# A nanobody against a DUF1876 domain

The target was a small protein containing DUF1876, a domain of unknown function. The site was a face of its β-sheet, together with neighbouring helical residues and the C-terminal tail.

Target sequence: MSHTVEWKARLHIFEDDEGTTKAHLVLDTGTTALTGHGAAHCHPADANVPEIGDELAAGRAMNDLARKLLQAAERDIEGTGAPRPGTHQAAGWLL

Starting nanobody: QVQLVETGGGSVQAGDSLTLSCAASERSLGIYAMGWYRQVPGKEREPVAALHWEVGIPNYADSVEGRFTISRDNAKNTMYLRMSSLKPEDTAVYYCAALIELPFGRLQTYWGQGTQVTVSS

Computed backbone of the complex, before any changes:
């Protein structure tokens, strides 16, 4: 049996007042949402490559989300059985 | 649990301005985003505006962009919606919403009780 689903992810990358690049990633499966976070303190020797901090923060946010998603799958495999009550995110935040 | 308290609703004339406020209780959970939704009887709630809490970037529904401004006061843990150039079509119950990060990266939406905004011709 095959089935197809589409999940949506949104990534915000921004720099805080301290010069830290932060990344916030949200995965929306239609029934739940998970976040991943990443950061990079980047003062590259080559000051003309600001996207290095972006790439590091984004990559770290993606790794964090992947770990949390695998943890969620592990809980489901171990068979708590019952659906989690009241956790469905309403359709579409404007983010 | 997060508790949200809306204030500032009321009846005004078309073209007037009105500011809504939403104060969030402080619990051990982090606010990811806050926003406003509205509902006209017989229709689903629709998003109006949202603010990513840490980044501070606002986003607006097309129908209100340029007229409404969402903002926050971190010291008071309060979000505001300044509604200008109000139209009768803006008449609705306005709900404050908070998107809260729970353990293990899960996000959960919490809702206020709603405040009525009525705009007369």
């Amino acid at each position: 049996m095959s089935h197809t689903v589409e999940w949506k992810a949104r990534l915000h990358i921004f720099e805080d007042d301290e010069g830290t690049t932060k990344a916030h990633l949200v995965l929306d499966t239609g029934t739940t949402a998970l976040t991943g976070h990443g950061a990079a303190h980047c003062h590259p020797a080559d000051a003309n490559v600001p996207e290095i901090g972006d790439e590091l923060a984004a990559g770290r946010a993606m790794n964090d989300l992947a770990r949390k998603l695998l943890q969620a799958a592990e809980r489901d495999i171990e068979g708590t059985g019952a659906p989690r009550p009241g956790t469905h995110q309403a359709a579409g935040w404007l983010l | 649990q997060v508790q949200l308290v809306e204030t500032g609703g009321g009846s005004v004339q078309a073209g007037d301005s009105l500011t809504l406020s939403c104060a969030a209780s402080e619990r051990s959970l982090g606010i990811y985003a806050m926003g406003w939704y509205r509902q006209v009887p017989g229709k689903e709630r629709e998003p109006v505006a949202a603010l990513h809490w840490e980044v501070g970037i606002p986003n607006y529904a097309d129908s209100v962009e340029g007229r409404f401004t969402i903002s926050r006061d971190n010291a008071k843990n309060t979000m505001y919606l300044r509604m200008s150039s109000l139209k009768p079509e803006d008449t609705a119950v306005y709900y404050c919403a908070a998107l809260i990060e729970l353990p293990f990266g899960r996000l959960q939406t919490y809702w206020g009780q709603g405040t009525q905004v009525t705009v007369s011709s």

Numbering is sequential along each chain rather than by an antibody scheme, and all mutations were in the nanobody. Every structure and change in binding was computed, and none was confirmed by measurement.

## CDR3 and the edge of the sheet

Step 1 was Glu101Tyr + Phe104Leu + Leu107Ile. Glu101 hydrogen-bonded to target Thr35 and His37, Phe104 grazed the helix, and Leu107 lay against target Val26, Ala33 and Thr35. With these mutations, binding would probably be severely compromised. No reliable pose emerged. Losing the carboxylate or introducing a β-branched side chain at 107 may have disturbed the loop's fit.

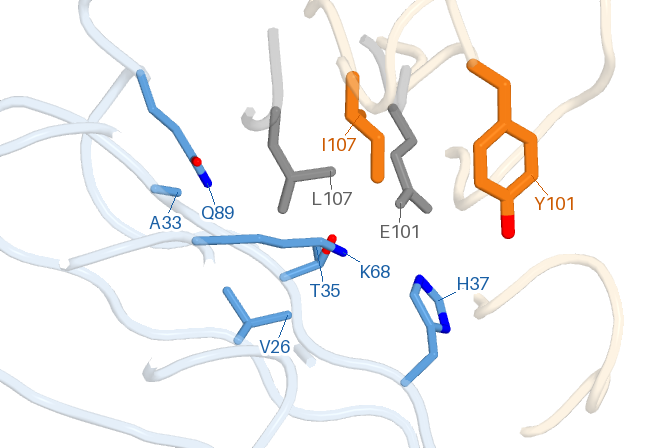
Leu107Ile and Glu101Tyr laid onto the earlier pose near target Val26, Thr35 and His37, with old side chains gray, new ones orange and target residues blue. Throughout, dashed lines are the polar contacts of just the one model drawn; the text counts only contacts that most of the models share.

Step 2 tried Ala33Trp + Gln108Leu. The binder's Ala33 had no lasting contact, and Gln108 only brushed target Thr87. On this prediction, the pair would make binding much weaker than in the current lead. The variant could not be placed with confidence. The old contacts offered little explanation, although tryptophan may have been too bulky.

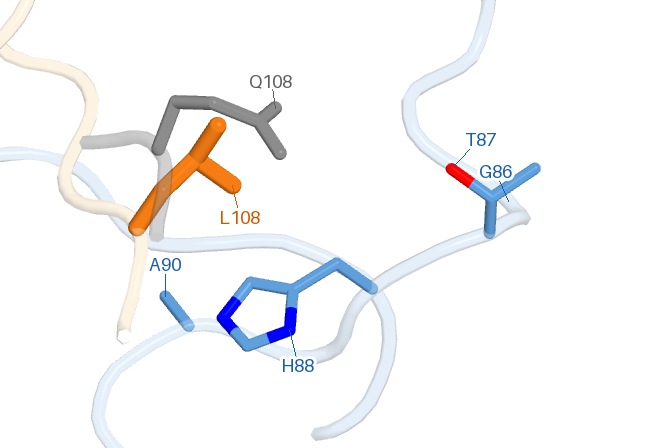
Gln108Leu beside target Thr87, His88 and Ala90.

Step 3, Phe104Glu + Leu107Tyr, revisited the glancing helix contact and the leucine, whose backbone also paired with target Ala33. Against the current lead, the variant was predicted to bind far more weakly. It found no convincing pose, perhaps because a phenol ring fitted poorly in the leucine's place.

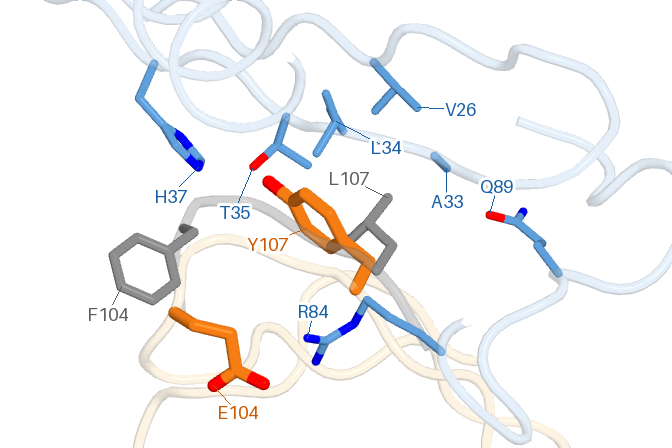
Leu107Tyr and Phe104Glu laid onto the earlier pose near target Val26, Ala33 and Thr35.

Step 4 combined Phe104Arg + Gly105Asp. Phe104 skimmed target Lys68 and Arg75, while Gly105 made backbone hydrogen bonds to target Thr35. Binding would probably suffer badly. The pose became uncertain. A side chain at 105 could have obstructed the close backbone approach, and arginine would have faced like charges.

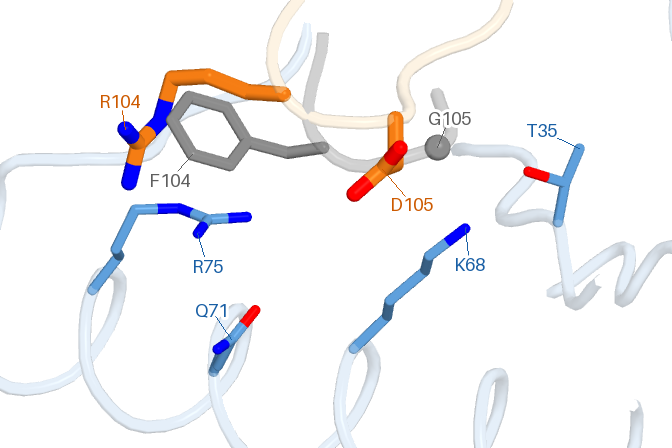
Gly105Asp and Phe104Arg near target Thr35, Lys68 and Arg75.

Step 5 introduced Asn59Trp + Ala97Phe + Glu101Lys. Only Glu101 had steady partners, target Thr35 and His37. The prediction was for much weaker binding, with no dependable pose. Lysine could not accept hydrogen bonds as glutamate did and brought positive charge near target Lys68, but either new aromatic might also have interfered.

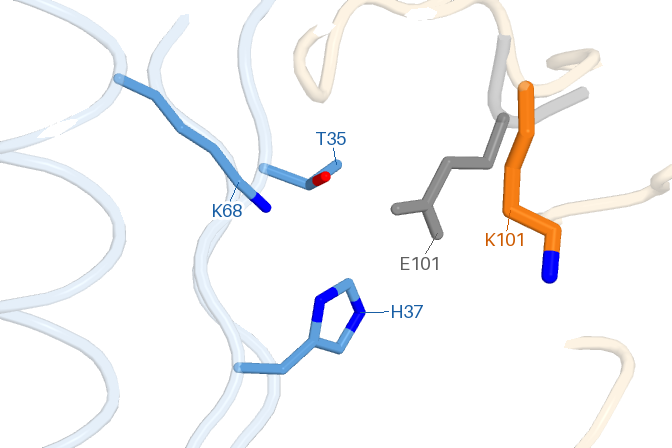
Glu101Lys near target Thr35, His37 and Lys68.

## CDR1 and CDR2 on the face of the sheet

Step 6 was Tyr32Phe + Glu54Asp + Phe104Ser. Tyr32 rested on target His24, Val26 and Thr35. Glu54 touched target Phe14 and His24 and formed a salt bridge with Lys22, while Phe104 was peripheral. This variant was predicted to bind tighter and became the current lead. Phe32 additionally reached target His37, Asp54 kept just the salt bridge, Ser104 stayed marginal, and binder His52 gained target His12. The rings may have seated better, though no single mutation could be credited.

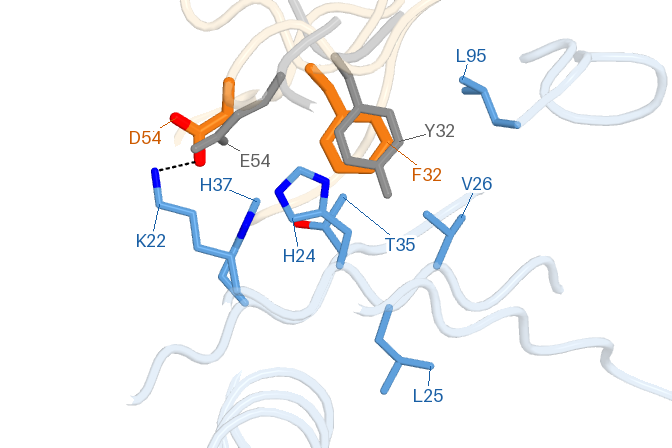
Tyr32Phe and Glu54Asp among target Lys22, His24, Val26, Thr35 and His37.

Step 7 tried Val55Phe + Ala97Ser + Gly105Leu. Val55 leaned on target Phe14, Ala97 had no regular partner, and Gly105 bonded to target Thr35. These changes would probably impair binding greatly. No trustworthy pose remained. As in step 4, glycine may have been needed for the backbone pairing, although the larger residue at 55 was also suspect.

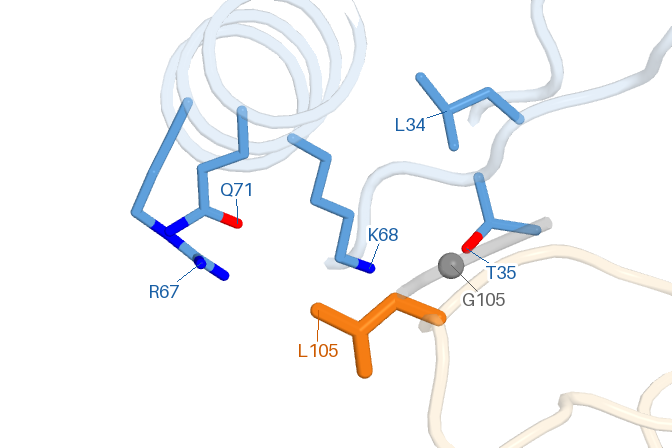
Gly105Leu laid onto the earlier pose near target Leu34, Thr35 and Lys68.

Step 8 paired Ala33Met + Asp54Glu. In the current lead, binder Ala33 touched target Leu95 and Asp54 bridged to target Lys22. On this prediction, binding would be far weaker. Met33 kept its partner and Glu54 recovered the starting contacts, but binder Phe32 lost target His37 and binder His52 lost target Phe14. The longer side chains may have unseated those rings.

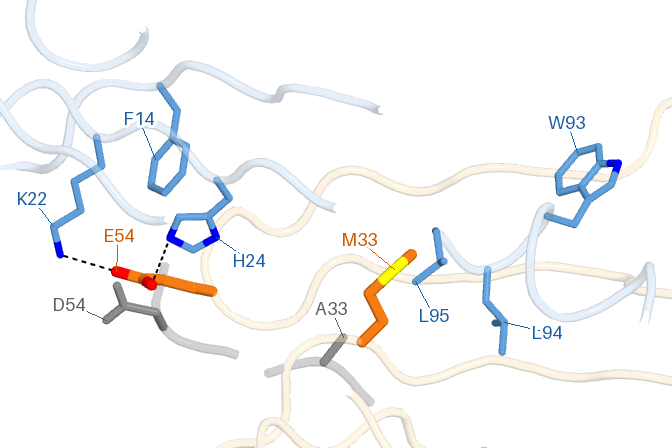
Asp54Glu and Ala33Met near target Phe14, Lys22, His24 and Leu95.

Step 9 was Phe32Tyr + Leu99Ala + Ser104Asp. Phe32 covered target His24, Val26, Thr35 and His37, whereas Leu99 and Ser104 barely reached the tail and helix, respectively. Variant and current lead were predicted to bind about equally, so the lead stayed. Tyr32 kept the same partners, suggesting that either ring could serve. Asp104 formed a salt bridge with target Arg75, but binder Ala50 lost target Leu94, possibly offsetting it.

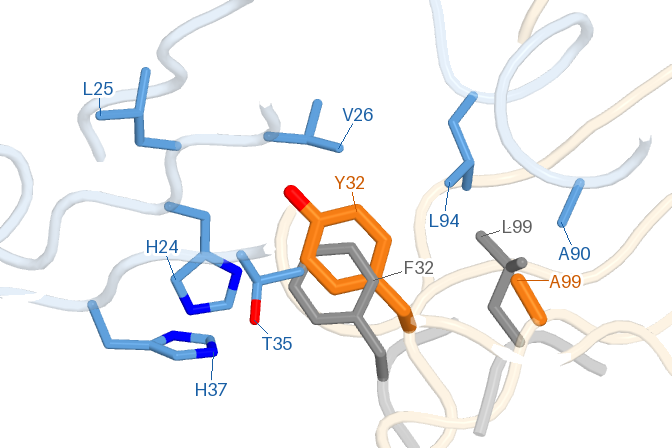
Phe32Tyr and Leu99Ala near target His24, Val26, His37 and Leu94.

Step 10 combined Asp54Glu + Ile57Glu + Arg106Leu. Asp54 paired with target Lys22, Ile57 lay on target Phe14, and Arg106 sat near the like-charged target Arg75. Binding would probably be little changed, and the current lead was retained. The pose shifted: Leu106 met target Leu34 and the tail gained contacts, while Glu57 left target Phe14 and the binder's Phe32 and His52 lost partners. Relief of repulsion may have balanced poorer packing on the sheet.

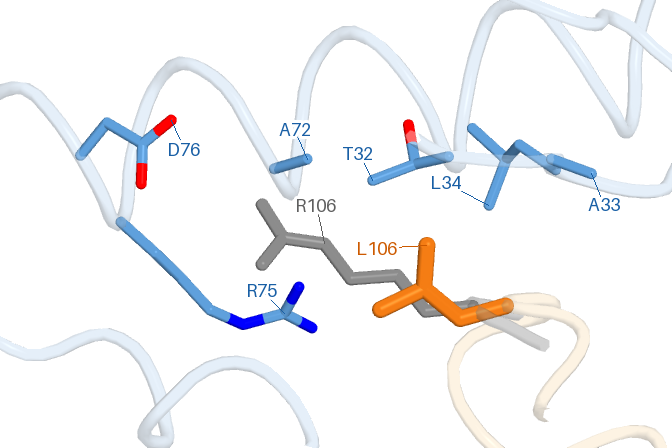
Arg106Leu near target Thr32, Leu34 and Arg75.

Step 11 made Leu51Ile + Ile57Val. Leu51 had no persistent contact, and Ile57 rested on target Phe14. On this prediction, the pair would strengthen binding, and both were carried into the new current lead. Val57 kept that contact and Ile51 just brushed target Leu95. Such small differences did not explain the gain, though CDR2 may have settled more comfortably.

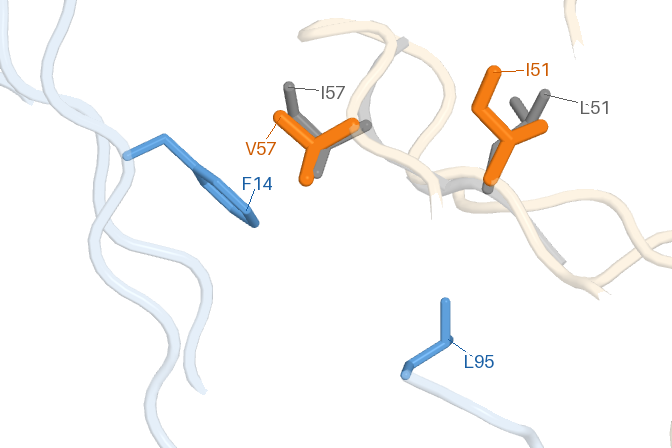
Ile57Val and Leu51Ile beside target Phe14 and Leu95.

Step 12 tried Phe32Leu + Gln108His. Phe32 spanned the sheet from target His24 to His37, while Gln108 had no steady partner. The variant was predicted to bind much more weakly than the current lead. Leu32 held only target Thr35, to which binder Glu101 and Gly105 each lost a hydrogen bond. New contacts, including His108 with target Gln89, did not compensate. The flat ring had probably helped to support CDR3.

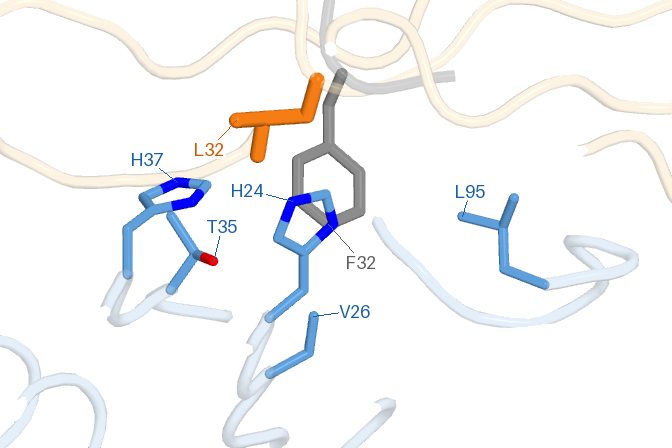
Phe32Leu near target His24, Val26, Thr35 and His37.

## The sheet's margins and the target's tail

Step 13 was His52Phe + Leu107Phe. His52 nestled among target His12, Phe14 and Leu95, and Leu107 sat on target Val26, Ala33 and Thr35. Binding would probably be heavily compromised. No credible pose was found. Isoleucine, tyrosine and phenylalanine at 107 had all accompanied this result, suggesting a need for leucine's shape, though none was tested alone.

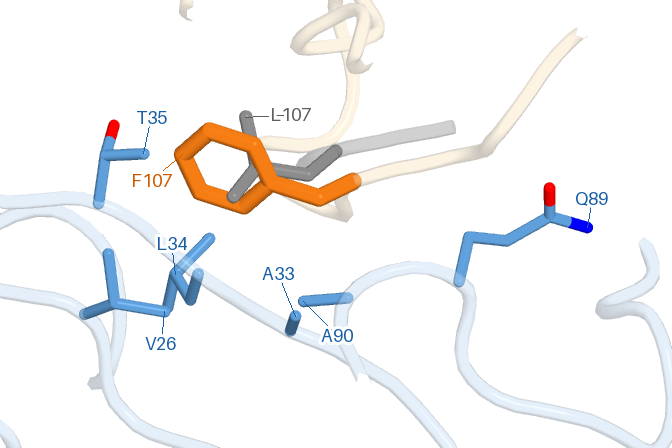
Leu107Phe laid onto the earlier pose near target Val26, Ala33 and Thr35.

Step 14 introduced Asp54Glu + Leu102Tyr + Arg106Leu. Asp54 engaged target Lys22 and His24, Leu102 had no stable contact, and Arg106 hydrogen-bonded to target Thr32 and touched Pro85. The prediction was for weaker binding. Glu54 kept the salt bridge without the hydrogen bond, Tyr102 found no partner, and Leu106 met target Arg84. The pose moved, and binder Ala97 and Leu99 lost target Trp93, so a looser hold on the tail may have contributed.

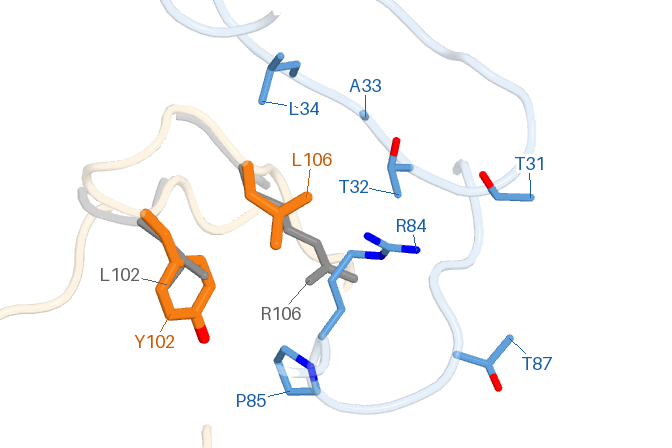
Arg106Leu and Leu102Tyr with target Thr32, Arg84 and Pro85.

Step 15 combined Ala33Met + Val55Pro + Arg106Leu. Binder Ala33 touched target Leu95, Val55 lay against target Phe14 and Lys22, and Arg106 bonded to target Thr32. Variant and current lead were expected to bind alike, and the lead stood. Met33 grazed target Leu94, Pro55 kept Phe14, and Leu106 rested on Thr32. Binder Ala50 and His52 lost target Leu95, while Asp54 switched to a backbone hydrogen bond with target His24. The interface apparently absorbed these rearrangements.

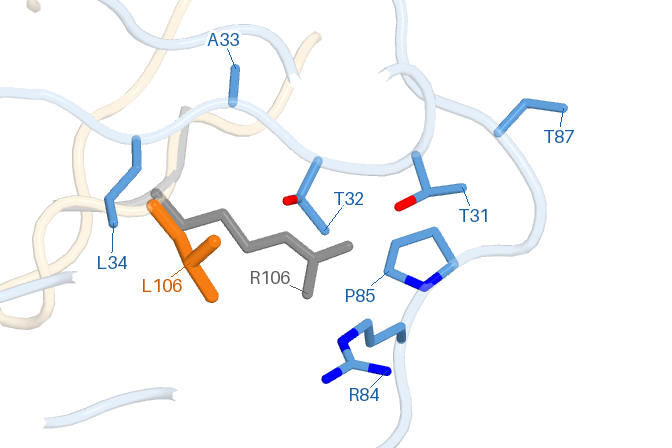
Arg106Leu beside target Thr32, Arg84 and Pro85.

Step 16 paired Ala33Met + Val55Ile, altering the same contacts with target Leu95, Phe14 and Lys22. Binding would probably be greatly reduced. Met33 lay on target Trp93 and Leu95, and Ile55 kept only Phe14. Binder Ala50 and His52 again lost target Leu95, and Asp54 lost its hydrogen bond, this time without replacement. Given step 15, the cost of methionine probably depended on the accompanying mutations.

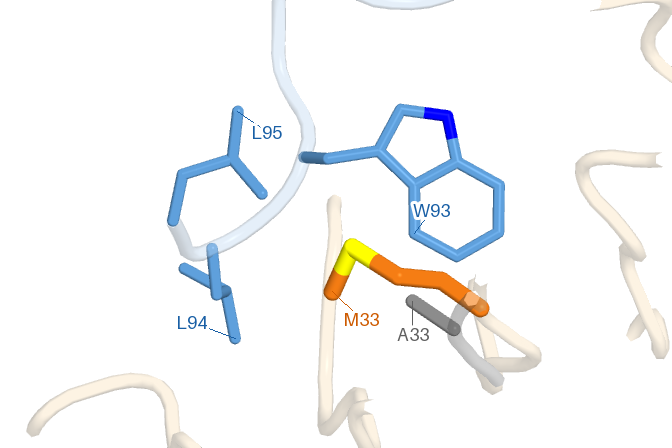
Ala33Met beside target Trp93, Leu94 and Leu95.

## What the target wants from a binder

The best design came from step 11 and carried Tyr32Phe + Leu51Ile + Glu54Asp + Ile57Val + Phe104Ser. It was predicted to bind far better than the starting nanobody, with moderate confidence in the modelled interface.

Final nanobody: QVQLVETGGGSVQAGDSLTLSCAASERSLGIFAMGWYRQVPGKEREPVAAIHWDVGVPNYADSVEGRFTISRDNAKNTMYLRMSSLKPEDTAVYYCAALIELPSGRLQTYWGQGTQVTVSS

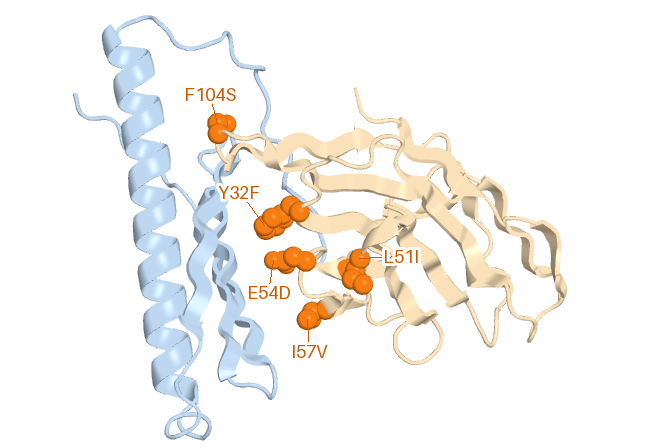
The final complex, with the target pale blue, the binder pale orange and side chains that differ from the start as orange spheres.

The predictions favored an aromatic ring at binder position 32, covering target His24, Val26, Thr35 and His37. In CDR3 they favored Glu101 to engage target Thr35, His37 and Lys68, with Gly105 and Leu107 pairing their backbones with the target strand. In CDR2 they favored His52 and compact valines at 55 and 57 around target Phe14, plus an acid at 54, preferably aspartate, for target Lys22. The small binder residues Ala33, Ala50 and Ala97 accommodated the tail's Trp93, Leu94 and Leu95.

Positions 104 and 106 looked more permissive. The predictions argued against replacing Glu101, Gly105 or Leu107, removing the ring at 32, or adding bulk at 33 and 55. Because mutations always came in groups, these preferences remained inferences about the individual positions.